# Editing a minibinder against a YceD family protein

The target is a YceD family protein from Phenylobacterium sp.

Target sequence: MSDPWNRIVKLHEVSRGPLKLTLEAGGAERADIARRLDLESLSSFRAEIVAAPWLDGLELSGRFDATVEQICGVSLEPFEASVTGDIAVRIVPAGSAHAPPPEEGDLEFDADSPDAPDVIADDAVNIAEYLVEHLSLELDPFPRKPGVTFDYAPPTEGLSPFAALRKLVEPKA

Starting binder: QPLDVDPKTRRKMQLVMFKELRKLAKSDDPEIREMAEELLRKNMKNFDREYVSAFKRLKKKARSR

Every structure and binding verdict here comes from computation, not measurement.

## Mutant 1

What do Lys12Arg, Phe18Val and Glu20Asp, all in the binder's first helix, do to target engagement?

Prediction: Probably weaker engagement. The edits keep both charges but remove an aromatic ring. Neither this mutant nor the baseline, our starting design, docks reliably, so contacts cannot explain the drop.

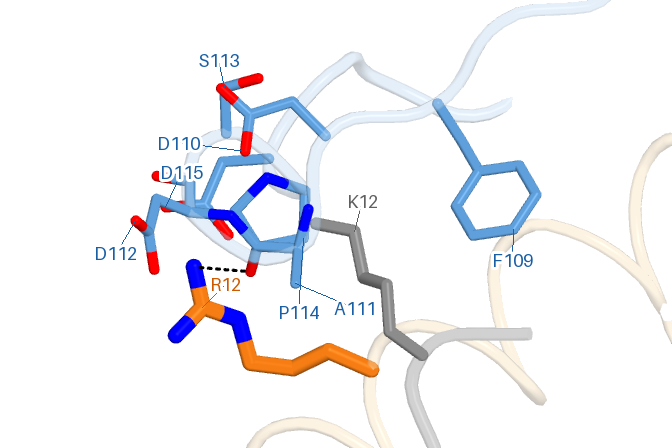
Lys12Arg near target residues Phe109 to Asp115, with the old side chain gray, the new one orange and the target blue. These views use one predicted model apiece and draw its polar contacts as dashes; a bond that most other predictions lack is treated as absent in the text.

## Mutant 2

Claim: Lys12Gln, Met13Tyr and Phe18His make a better binder than the baseline. Agree or disagree?

Prediction: Disagree; it is expected to bind worse. The first helix loses a positive charge, and two hydrophobic side chains become more polar. With placement still uncertain, no single edit can be blamed.

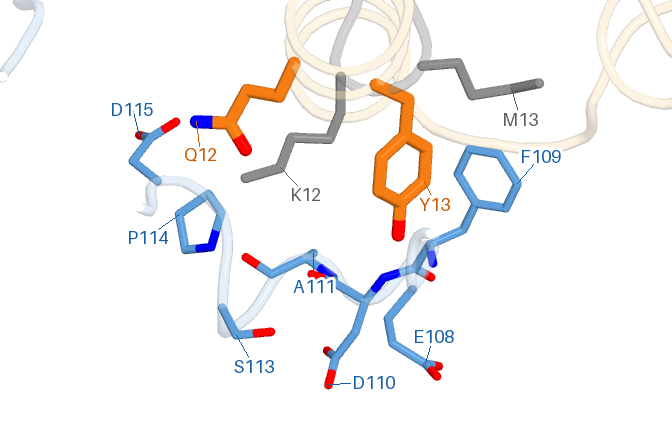
Lys12Gln and Met13Tyr near target Phe109, Asp110 and Asp115.

## Mutant 3

How is binding affected by Asp4Asn?

Prediction: It isn't, really. Removing a negative charge from the binder's opening loop leaves the docking unresolved, and the baseline stays.

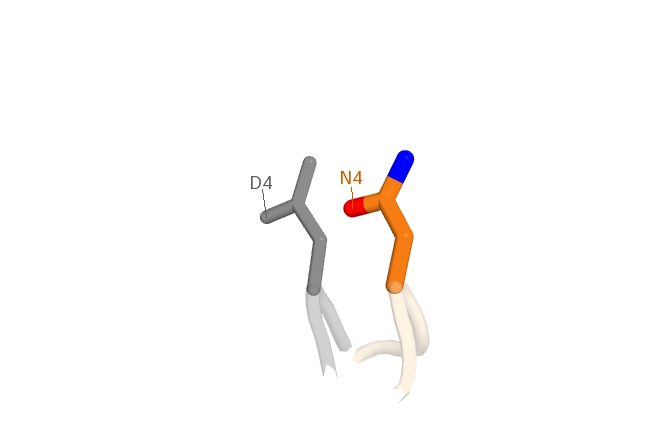
Asp4Asn, with no target residue close enough to draw.

## Mutant 4

Is complex formation favoured or disfavoured by Gln14Leu?

Prediction: Neither; modelled formation is about the same. A polar side chain in the first helix becomes hydrophobic, but no dependable binding arrangement emerges. The edit is dropped.

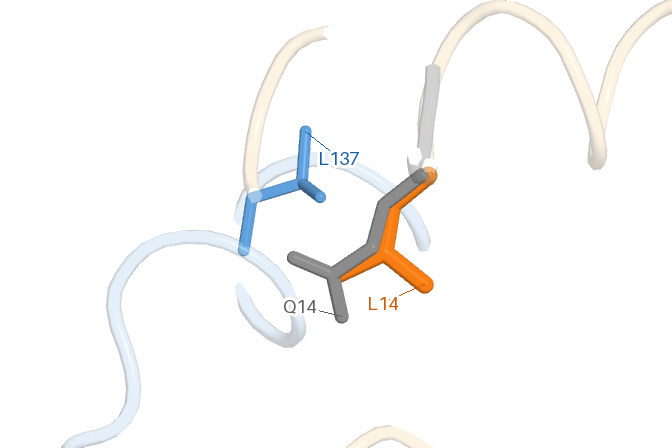
Gln14Leu beside target Leu137.

## Mutant 5

What follows for target engagement from Arg10Ala, Arg22Met and Lys59Leu?

Prediction: Probably weaker engagement. The first and third helices lose positive charges. That may suit this acidic target poorly, though there are no trustworthy contacts to confirm it.

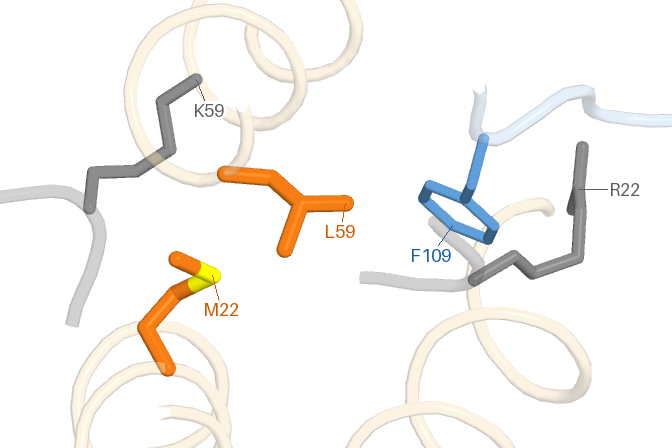
Arg22Met and Lys59Leu with target Phe109, the old binder overlaid on the new pose.

## Mutant 6

Claim: the Arg22Tyr mutant binds better than the baseline. Agree or disagree?

Prediction: Disagree; its computed binding is worse. This time the first-helix arginine is replaced alone. Both substitutions here remove its charge, hinting that the charge matters, but the docking is too uncertain to identify a partner.

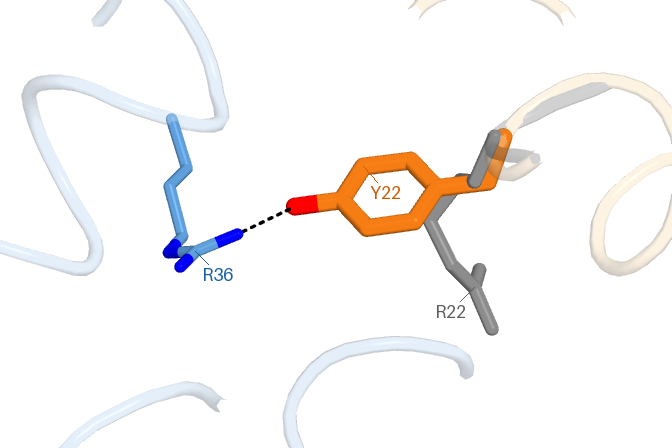
Arg22Tyr with target Arg36, the old binder overlaid on the new pose.

## Mutant 7

How is binding affected by Thr9Phe, Met44Phe and Lys45Gly?

Prediction: Negatively. The first two helices each gain an aromatic ring, and the second also gains a glycine, which tends to destabilize helices. Without a settled pose, the cause remains open.

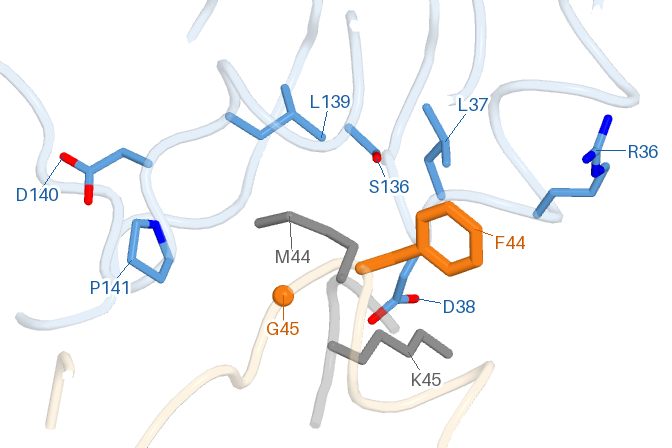
Met44Phe and Lys45Gly near target Leu37, Asp38 and Pro141.

## Mutant 8

Do Met44Gln and Phe55Ile favour or disfavour complex formation?

Prediction: Neither, to any clear degree. The second helix gains a polar group and the third loses a ring, while placement stays unreliable. The starting design remains the baseline.

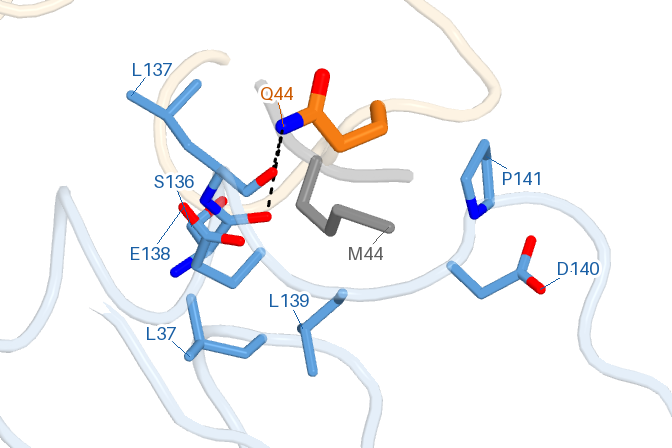
Met44Gln near target Leu37, Ser136 and Leu137.

## Mutant 9

What should Lys19Arg, Lys45Trp and Lys59Ala, one in each helix, do to engagement?

Prediction: Probably no change in engagement. The mutant does, however, take up a credible pose. Binder Arg19 rests against target Asp118, Trp45 meets target Pro141, and Ala59 has no lasting partner. These contacts bring no clear advantage, so the edits are not kept.

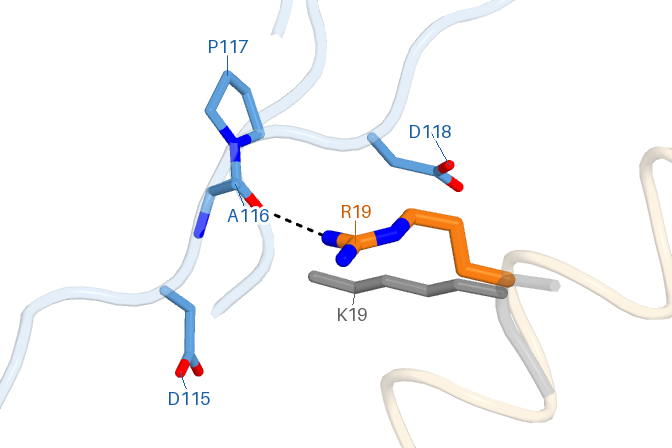
Lys19Arg beside target residues Asp115 to Asp118.

## Mutant 10

Claim: Lys8Arg with Lys45Asp improves on the baseline. Agree or disagree?

Prediction: Disagree; binding is expected to worsen. The first-helix edit preserves charge, while the second-helix edit reverses it. Repulsion from the acidic target is plausible, but the unresolved docking cannot show it.

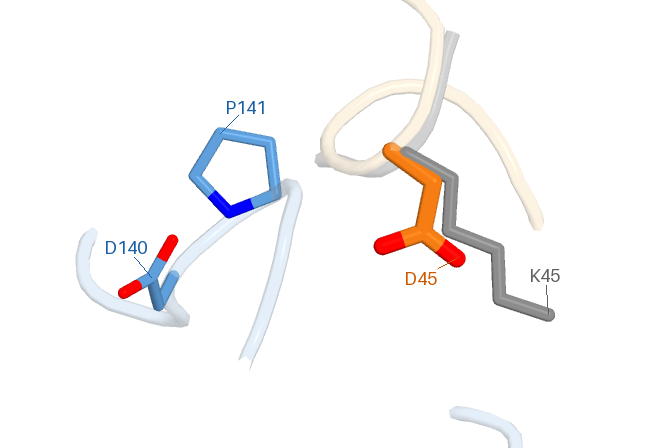
Lys45Asp with target Asp140 and Pro141, the old binder overlaid on the new pose.

## Mutant 11

How is binding affected by Arg11Val, Lys19Leu and Met44Gln?

Prediction: Negatively. No reliable pose appears. Met44Gln was also in a neutral mutant, so suspicion falls tentatively on the positive charges lost from the first helix.

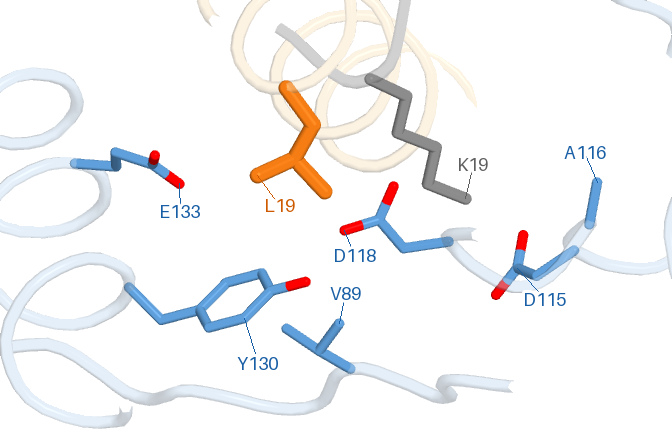
Lys19Leu near target Asp118, Tyr130 and Glu133.

## Mutant 12

Is complex formation favoured or disfavoured by Lys19Arg alone?

Prediction: Favoured, and this mutant becomes the baseline. The lysine version had no dependable placement. Now binder Arg19 lies against target Tyr130 and forms salt bridges with target Asp118 and Glu133.

The charge is unchanged, so the gain probably comes from arginine's longer reach and broad guanidinium group, which can span neighbouring carboxylates. In mutant 9, the accompanying edits apparently offset this benefit.

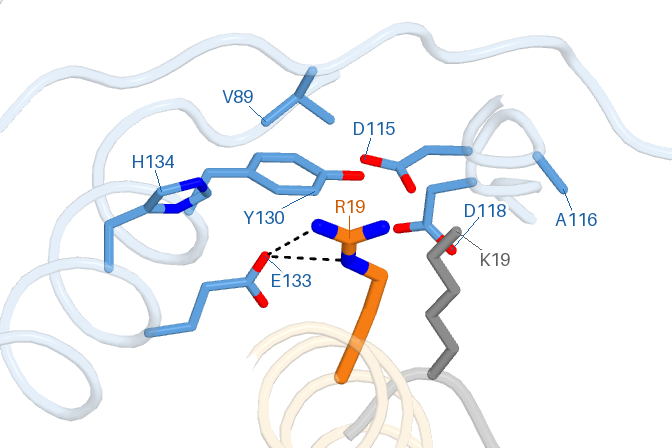
Lys19Arg among target Asp118, Tyr130 and Glu133.

## Mutant 13

What consequence do Arg11Lys, Lys23Arg and Lys59Arg have for engagement?

Prediction: Probably stronger engagement, so all three join the baseline. In the first helix, Lys11 keeps the salt bridge to target Glu138, but now simply touches target Leu137, whose backbone Arg11 had hydrogen-bonded. Position 23 gives up its salt bridge to target Asp118 and its hydrogen bond to the Val119 backbone.

In the third helix, Lys59 had no steady partner. Arg59 hydrogen-bonds to the backbone of target Glu103 and Gly105 and leans on Leu107, a natural role for a long hydrogen-bond donor beside a loop.

The pose also shifts. Binder Lys8 pairs with target Asp112, and binder Val16 and Met17 reach target Leu107 and Phe109, while binder Lys12, Leu15 and Phe18 lose contacts. A better grip on this loop may explain the gain, but no edit can be credited alone.

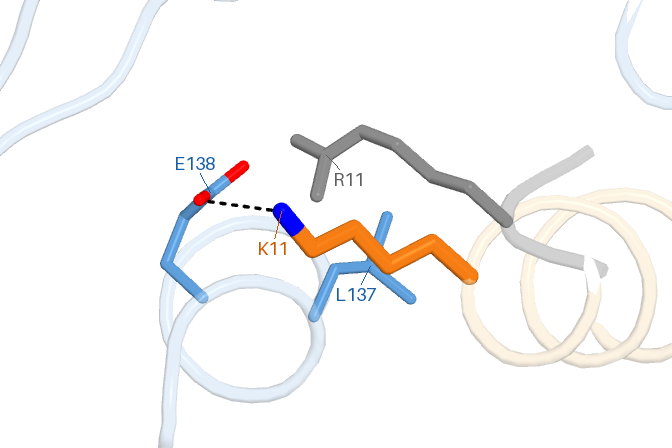
Arg11Lys beside target Leu137 and Glu138.

## Mutant 14

Claim: Lys45Arg, Lys56Phe and Lys60Arg make a better binder than the baseline. Agree or disagree?

Prediction: Agree; it is modelled to bind better, and the edits carry forward. In the second helix, Lys45 already touched target Leu37 and Asp38. Arg45 keeps those contacts, reaches target Arg36 and forms a salt bridge with Asp38.

In the third helix, Phe56 replaces an unengaged lysine and settles against target Phe109, helping cover a hydrophobic side chain. Position 60 stays unengaged, and binder Glu20 loses touch with target Leu107. The salt bridge and aromatic contact are both plausible contributors.

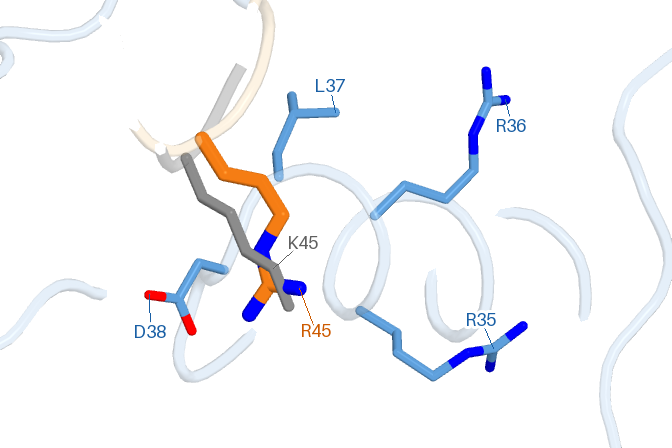
Lys45Arg beside target Arg35, Arg36, Leu37 and Asp38.

## Mutant 15

How is binding affected by Arg41Glu and Ser53Glu?

Prediction: Positively, making this the new baseline. Neither original residue held a steady contact. Glu41, in the second helix, forms a salt bridge with target Arg36, although it also sits near the like-charged target Glu129. Glu53, in the third, rests against target Leu168.

Elsewhere, binder Lys26 gains a hydrogen bond to the target's Val119 backbone, and binder Met44 loses contact with target Arg36 and Val132. Matching a local positive charge may help even on an acidic target, though the edits were not tested separately.

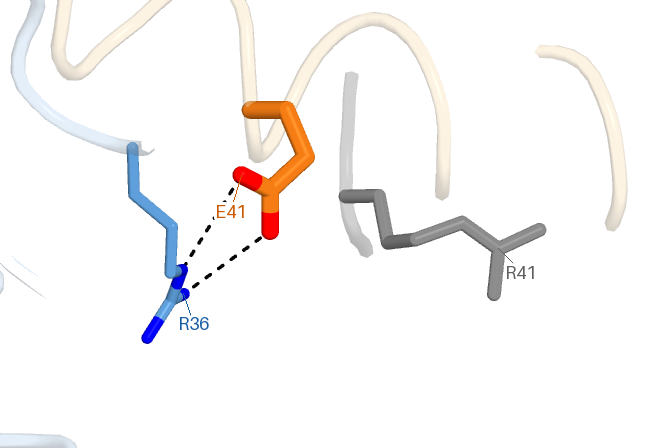
Arg41Glu beside target Arg36.

## Mutant 16

Do Phe18Leu and Arg23Asn, both in the first helix, favour or disfavour complex formation?

Prediction: Strongly disfavoured, so the baseline stands. Leu18 still touches target Glu133, as Phe18 did, but with a smaller side chain. Arg23 had come to rest against target Pro102, a contact that the shorter, neutral Asn23 loses. Binder Lys26 also loses its hydrogen bond to target Val119.

The helix may need this bulk and reach to stay seated, but the contact changes do not fully explain so large a drop.

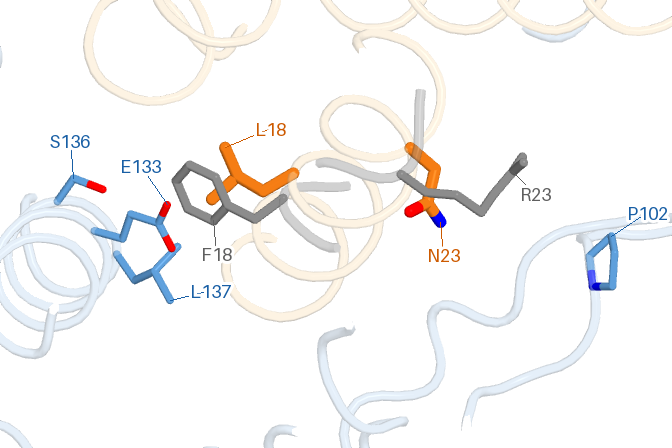
Phe18Leu and Arg23Asn with target Pro102, Glu133, Ser136 and Leu137.

## What the target wants

The best design is mutant 15, which has a confidently modelled interface and far better predicted binding than the start. It carries Arg11Lys, Lys19Arg, Lys23Arg, Arg41Glu, Lys45Arg, Ser53Glu, Lys56Phe, Lys59Arg and Lys60Arg.

Final binder: QPLDVDPKTRKKMQLVMFRELRRLAKSDDPEIREMAEELLEKNMRNFDREYVEAFFRLRRKARSR

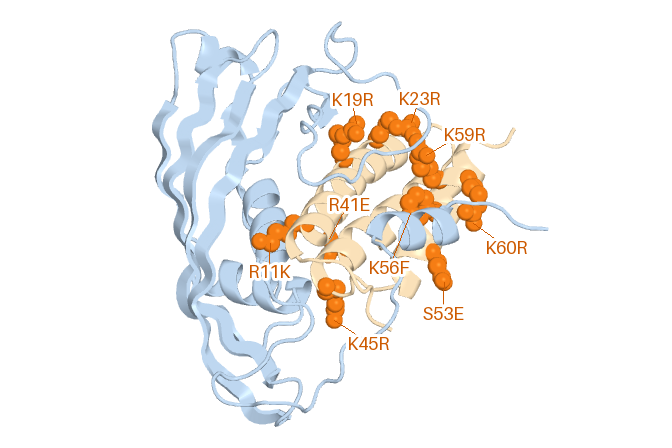
The final complex, with the target pale blue, the binder pale orange and the changed side chains as orange spheres.

The predictions favour long, positive side chains facing the target's acids. Binder Arg19 is the only improvement isolated by a single edit. In the final model it lies against target Ala116 and Asp118, while binder Arg22 bridges Asp118 and Glu133. Binder Lys11, Lys12 and Arg45 pair with target Glu138, Asp115 and Asp38, respectively. Opposite target Arg36, the favoured design instead places an acid, Glu41.

Hydrophobic patches are met by hydrophobic side chains. Binder Met13, Val16, Met17 and Phe56 gather around target Phe109, while Val16 and Phe55 cover Leu107. Binder Leu15 meets target Leu137, and Val52 meets Leu168. Exposed backbone takes long hydrogen-bond donors: binder Arg10 at target Leu137, Lys26 at Val119, and Arg59 at Glu104 and Gly105.

The predictions argue most strongly against shrinking binder Phe18 and Arg23 together. They also discourage removing positive charge from the first helix, notably at Arg22, and putting glycine or aspartate at position 45. Those last warnings are less secure, because they come from uncertain poses and mostly from combined edits.